# Designing a minibinder against a DUF3997 domain-containing protein

A phenylalanine set between glycine and glutamate in a loop is the most distinctive residue of this site, on a DUF3997 domain-containing protein from Flavobacteriaceae. All structures and outcomes here were computed, with binding judged from modelled interfaces rather than measured.

Target sequence: MALLTILTLNSCFVFDNDSDKIIGNYEVSWIDTPKTRAVCERFSSTGCSVLVSEYVYAVGHNSEFIIVKQHPTSGFENNYEIDTTKTNYFILDIREESKVIGPMTRLDFDKKVLELNISNIAFDQIYPKNL

Starting binder: QLSPETAAEIAELMADFAENKRTIFELMQAAVDAGDEEEYRRLRLEFLLSMKWFKKELRRLQAQ

A model of the two together, with the target as the first chain:
């Protein structure tokens, strides 16, 4: 009852946000500030599972895999920092269920790409590296 | 004026959101108890995104 009352009030969310589709139910989304850009999978009309947390700055895909570049972060809300000097690589196997491979170094990522025979996937959805 | 079908869709949407919120908040509390800073941030982001999508879907249903 209280939740329904609160949700039916004529108030707007104050947070800026955006999302880009990758493929199917997978998207790149952020809220409040682009610094929260992450990869998530929609599993319902209101549910999105974060598979690669902020800060994602590049993705690419084919019908079976998503590749991701991420700057790691540290700290809680008051001391949150993005380390733009480091890149973590991820591969999402989207064939049957979302399996996240990573975080990986560039070297380990290159090896996995050859192993999976996906060297032809390009990072073609690109976002600012430095915020 | 809402049709009975639209009213039912809104009720289902609110129930789904409430269940998702309950699950996420339980996991967030567990992350706090464990001192798992990264997991807390991940779960907080999941909740904020779910609020975004909930608001968007609610507005769509109210407009039909």
């Amino acid at each position: 009852m209280a939740l329904l009352t609160i949700l039916t009030l004529n108030s707007c969310f104050v947070f800026d946000n955006d999302s880009d589709k990758i493929i199917g139910n997978y998207e790149v989304s952020w809220i409040d500030t682009p610094k929260t850009r992450a990869v998530c999978e929609r599993f319902s009309s209101t549910g999105c599972s974060v598979l690669v947390s902020e800060y994602v700055y590049a993705v690419g895909h084919n019908s079976e895999f998503i590749i991701v570049k991420q700057h790691p972060t540290s700290g809680f809300e008051n001391n949150y920092e993005i380390d733009t000097t480091k890149t973590n690589y991820f591969i999402l196997d989207i064939r049957e269920e979302s399996k996240v491979i990573g975080p990986m170094t560039r070297l380990d990522f290159d090896k996995k790409v050859l192993e999976l025979n996906i060297s032809n996937i390009a990072f073609d959805q690109i976002y600012p590296k430095n915020l | 004026q809402l049709s009975p079908e639209t009213a039912a869709e809104i009720a289902e949407l609110m129930a789904d959101f409430a269940e998702n919120k309950r699950t996420i908040f339980e996991l967030m509390q567990a992350a706090v108890d464990a001192g798992d800073e990264e997991e807390y941030r991940r779960l907080r982001l999941e909740f904020l995104l779910s609020m975004k999508w909930f608001k968007k879907e609610l507005r769509r249903l109210q407009a039909q």

The 64-residue binder began with most of its contacts on helix 2, which ran from the target's F76 loop, across strands bearing I31 and V50, to T46 and F13. Each trial was compared with the parent sequence, meaning the best design up to that point.

## Trial 1: F54->A

F54->A, in helix 2, was computed to be favorable and was carried forward. The phenylalanine had rested against the target's T46, while alanine reached both T46 and L9. Binder M14 also met L9 and binder S50 hydrogen-bonded to the T46 backbone, although binder K52 lost a backbone bond. Removing the ring may have let the surfaces settle closer.

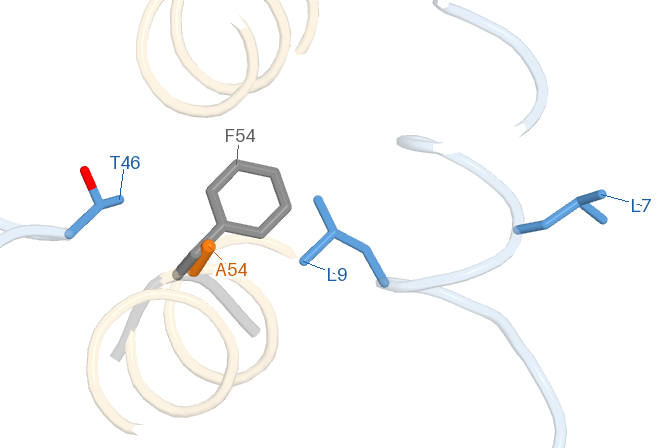
F54->A near target L7, L9 and T46, with the old side chain gray, the new one orange and target residues blue. Each close-up shows one of several predicted models, with close polar atoms joined by dashes; only those that persist from model to model count as bonds in the text.

## Trial 2: E37->R, R41->Q, E46->Q, L49->I

These helix 2 swaps were predicted to be severely damaging, and the variant could not be placed reliably. In the parent sequence, E37 had touched the target's F76, R41 had hydrogen-bonded to T73 and G75, E46 had lain against S49 and V50, and L49 against S29, I31 and C48. Shorter glutamine may have failed to reproduce arginine's bonds, but no swap was isolated.

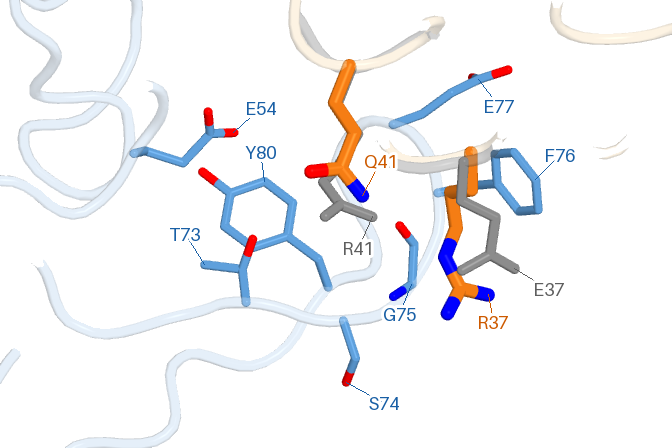
R41->Q and E37->R near target T73, G75 and F76, with the variant laid onto the earlier pose.

## Trial 3: E46->D, L48->A, L49->F, K55->E

This helix 2 combination was inferior by the score, with no dependable binding mode. It shortened the side chains facing the target's V50 and I31, enlarged L49, and reversed the charge of K55, which had bonded to the target's F13 backbone. Glutamate cannot donate such a hydrogen bond, one of several possible causes.

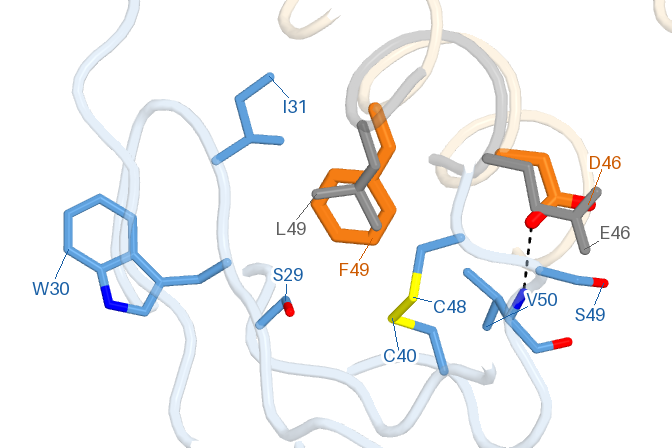
L49->F and E46->D near target I31, C48, S49 and V50.

## Trial 4: L49->Y

On its own, L49->Y in helix 2 was computed to be unfavorable. Leucine had nestled against the target's S29, I31 and C48, whereas the tyrosine variant had no trustworthy pose. The larger ring may have fitted poorly in this parent sequence.

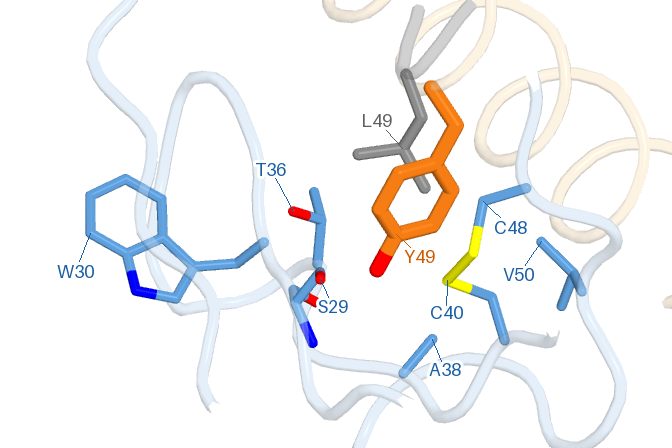
L49->Y near target S29, W30, C40 and C48.

## Trial 5: L13->K, E37->W, E46->L, L48->V

The variant was far inferior by the score, and its placement was uncertain. L13 in helix 1 had touched the target's T46, while the three helix 2 residues had met F76, V50 and I31. A leucine side chain at 46 could not hydrogen-bond to the V50 backbone, and valine at 48 offered less reach, but the blame could not be divided.

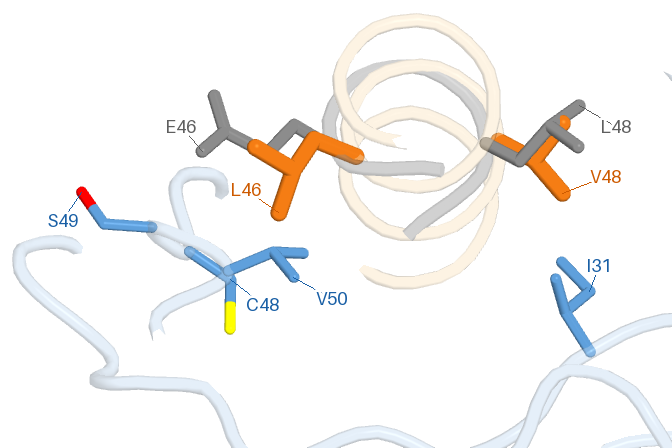
E46->L and L48->V near target I31, S49 and V50, with the variant laid onto the earlier pose.

## Trial 6: L45->F

L45->F, midway along helix 2, was predicted to be damaging. Leucine had contacted the target's V50. The phenylalanine variant yielded no reliable complex, so its contacts could not explain the loss.

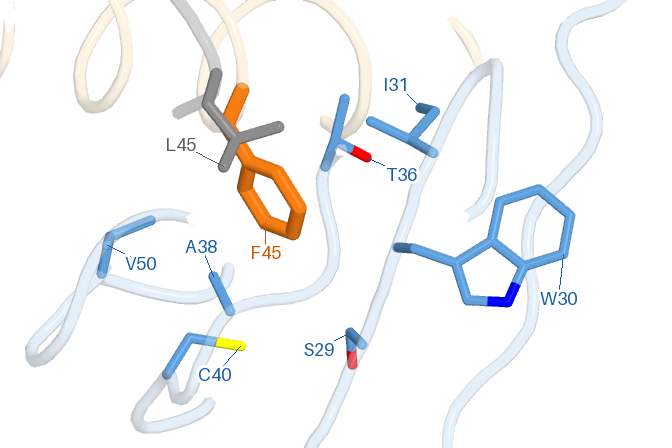
L45->F near target S29, W30, I31 and V50.

## Trial 7: V32->Y, R42->K, L45->F, S50->A

Together, these swaps were superior by the score, and all four entered the parent sequence. In helix 2, F45 now spread beyond the target's V50 to S29, W30, I31, T36 and A38, a largely nonpolar patch suited to a ring. K42 gave up arginine's bond to the V50 backbone but touched V50 and S53, and A50 lost serine's bond to T46. In helix 1, Y32 reached the target's F76, where valine had made no lasting contact. Binder R44 also gained a salt bridge to target E77.

Since L45->F alone had been unfavorable, its effect apparently depended on its companions.

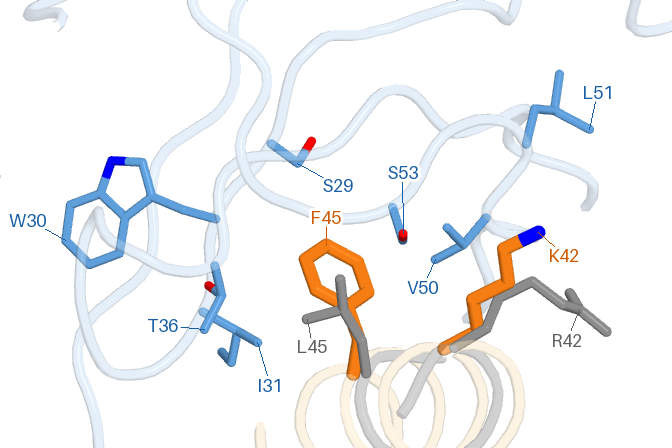
L45->F and R42->K near target W30, I31, V50 and S53.

## Trial 8: W53->M

W53->M in helix 2 was predicted to be tolerated, scoring about level with the parent sequence, and was not kept. Both side chains leaned on the target's T46, suggesting that this contact did not require a large ring.

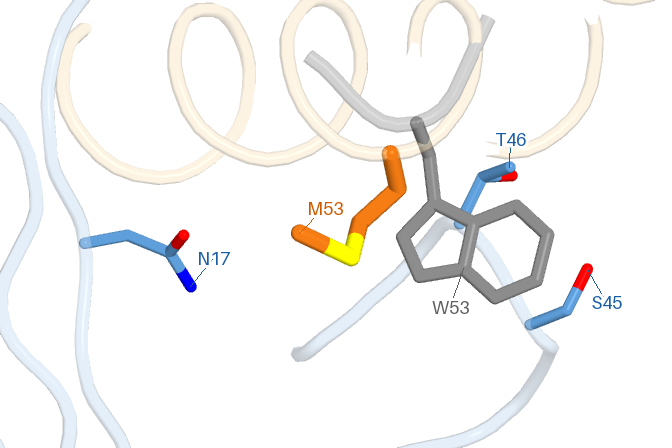
W53->M near target N17, S45 and T46.

## Trial 9: F17->M, Y40->G, R41->E, K42->V

This set was computed to be highly unfavorable, and no convincing pose emerged. F17 in helix 1 had covered the target's T5 and L9. In helix 2, Y40 had met F76 and E77, K42 had met V50 and S53, and R41 had formed a salt bridge with E54 alongside its loop hydrogen bonds. Glutamate at 41 would probably repel target E54, and glycine both removes a ring and tends to weaken helices.

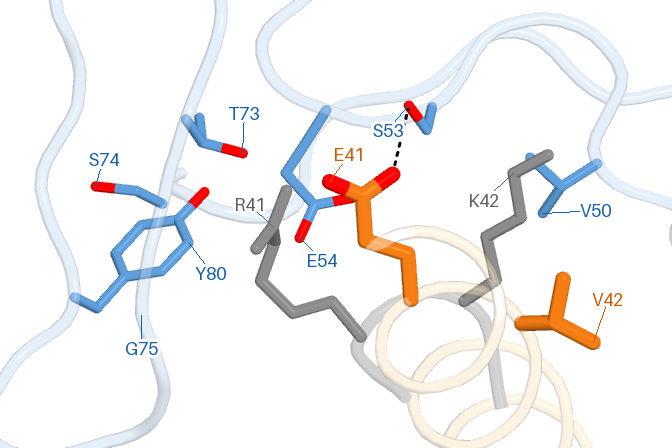
R41->E and K42->V near target V50, E54, T73 and G75.

## Trial 10: L49->Y

This time L49->Y was predicted to be advantageous, and it was retained. In this parent sequence, the helix 2 leucine had only grazed the target. Tyrosine lay against the target's I31, T46, G47 and C48 and hydrogen-bonded to its E27 and R42, although a few contacts elsewhere lapsed.

A ring tipped with a hydroxyl suits a nonpolar surface edged by charges. The reversal from trial 4 suggests that the swaps of trial 7 had created a setting in which it could fit.

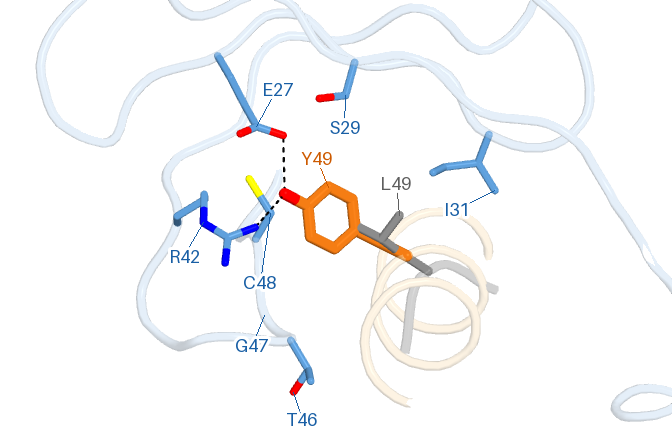
L49->Y near target E27, I31, R42 and C48.

## Trial 11: Y32->L, Y49->F, M51->P, W53->T

These swaps were predicted to be very damaging, leaving the binding mode unresolved. Helix 1 lost the ring that had met the target's F76. In helix 2, position 49 lost the hydroxyl directed at target E27 and R42, and the residues facing F15 and T46 were replaced. Proline within a helix could have been disruptive by itself, so the hydroxyl's value remained unknown.

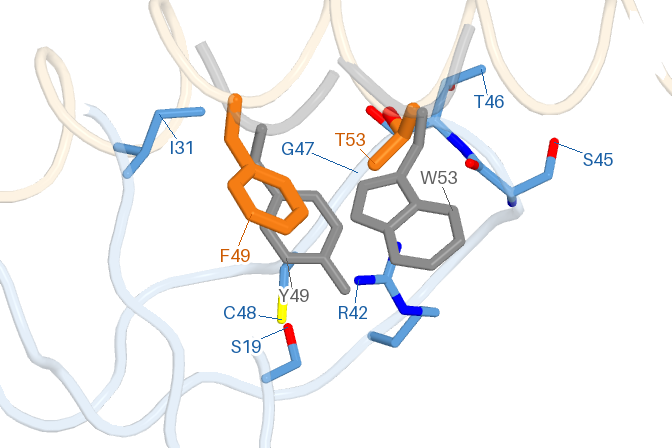
Y49->F and W53->T near target I31, R42, T46 and C48.

## Trial 12: F25->Y, E46->K, L48->N, K55->R

The combination proved far inferior by the score. Position 25 in helix 1 made no lasting contact with either ring. In helix 2, K46 abandoned the target's S49 and V50, including the backbone bond, for F43. Polar N48 kept I31 but lost F15, and R55 bonded to the F13 backbone but no longer to S11. The losses at 46 and 48 seemed the likeliest causes.

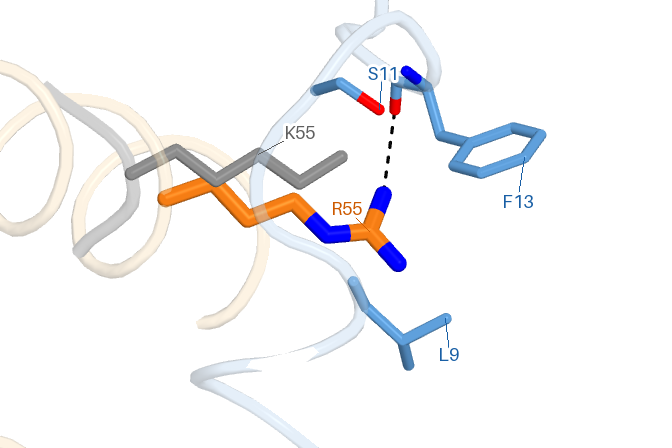
K55->R near target L9, S11 and F13.

## Trial 13: Y49->D

Y49->D in helix 2 was computed to be strongly unfavorable. Aspartate kept none of tyrosine's contacts, the binder shifted, and its E38, R41 and K52 lost hydrogen bonds. A short, charged side chain probably could not cover the target's I31 and C48, and may have been repelled by its E27.

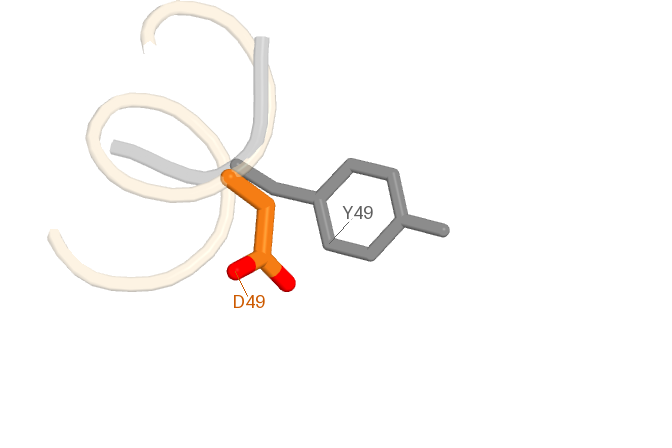
Y49->D with the old binder laid onto the new pose and no target residue close enough to draw.

## Trial 14: L48->F

A large setback came with L48->F in helix 2, which was predicted to be damaging. Leucine had contacted the target's F15 and I31, but the variant could not be docked with confidence. Both side chains are hydrophobic, so size or shape was the probable obstacle.

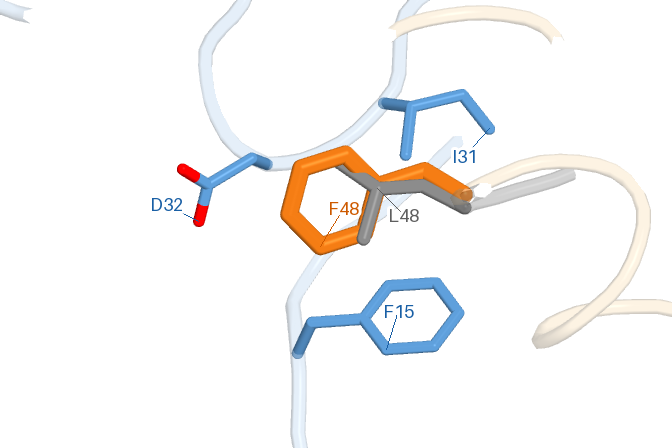
L48->F near target F15, I31 and D32.

## Trial 15: E37->Q

E37->Q, early in helix 2, left the score essentially unchanged and was not adopted. Glutamine preserved the bond to the target's G75 backbone and the packing against G75 and F76. The negative charge therefore appeared dispensable.

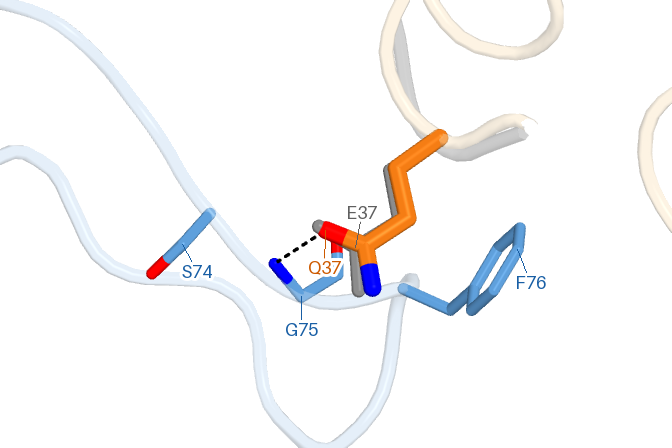
E37->Q near target S74, G75 and F76.

## Trial 16: M14->Q, R44->K, E46->Q, W53->M

This group was computed to be favorable and became the parent sequence. In helix 1, Q14 touched the target's L9 and hydrogen-bonded to N10, where methionine had lacked a steady contact. Binder L13, F17 and K21 gained contacts with target L9, T8 and T5. In helix 2, K44 traded arginine's salt bridges with target D32 and E77 for contact with L4, while Q46 and M53 preserved their predecessors' contacts.

Closer engagement of the target's N-terminal segment plausibly explained the gain, though no single swap could be credited.

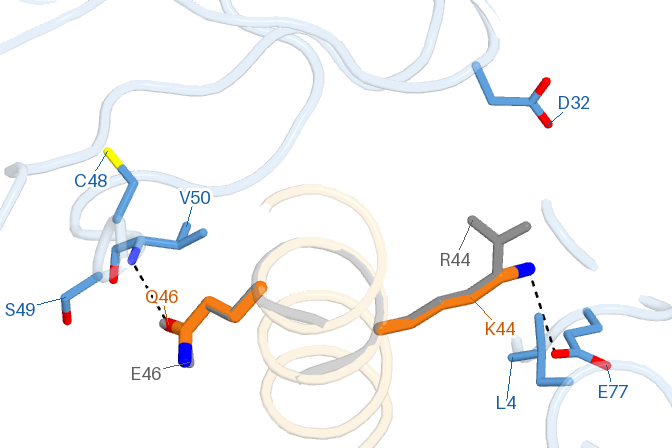
E46->Q and R44->K near target L4, D32, V50 and E77.

## Trial 17: Q14->F

Q14->F in helix 1 was inferior by the score. The ring contacted the target's T5, I6 and L9 but could not hydrogen-bond to N10. Binder K56 gained a bond to target N17, while binder L13, F17 and K21 lost their recent gains. The added bulk may have displaced the N-terminal segment.

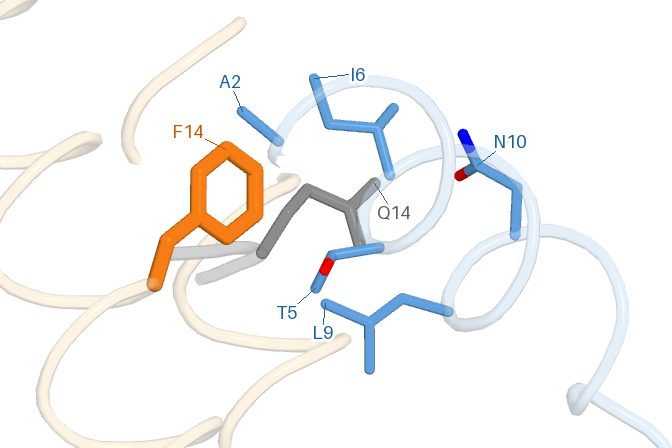
Q14->F near target T5, I6, L9 and N10.

## The resulting design

The best design came from trial 16 and carried the swaps of trials 1, 7, 10 and 16. It was far superior to the start by the score, with a confidently predicted interface.

Final binder: QLSPETAAEIAELQADFAENKRTIFELMQAAYDAGDEEEYRKLKFQFLYAMKMAKKELRRLQAQ

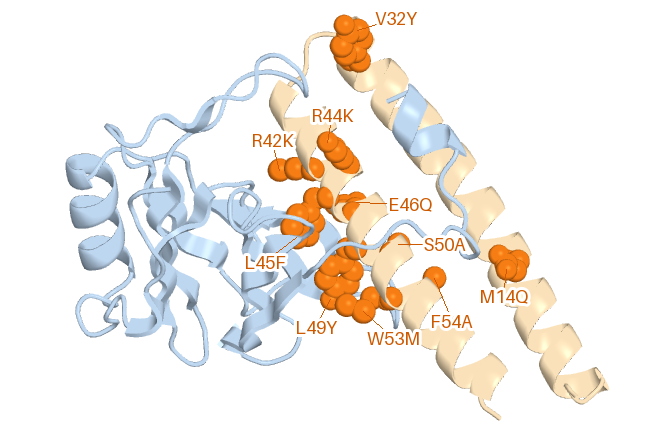
The final complex, with the target pale blue, the binder pale orange and side chains changed from the start as orange spheres.

## What this target wants from a binder

The predictions favored a hydrophobic center on helix 2: F45 over the target's W30, I31 and V50, L48 against its F15 and I31, and Y49 reaching from its C48 to E27. The two rings worked only in context, since each was unfavorable when first tried alone.

Around that center, the favored design placed R41 against the target's E54, T73 and G75, rings at 32 and 40 beside F76, and K55 against the S11 and F13 backbone. These assignments rested on contacts and combined swaps. Glutamate or glutamine served at 37 and 46, and tryptophan or methionine at 53. Near the target's L9, the predictions preferred small alanine at 54 and polar glutamine at 14.

They argued against phenylalanine at 14, 48 or 54 and aspartate at 49. With less certainty, they also discouraged charge reversal at 41, 46 or 55, shrinking L48, and glycine or proline within helix 2.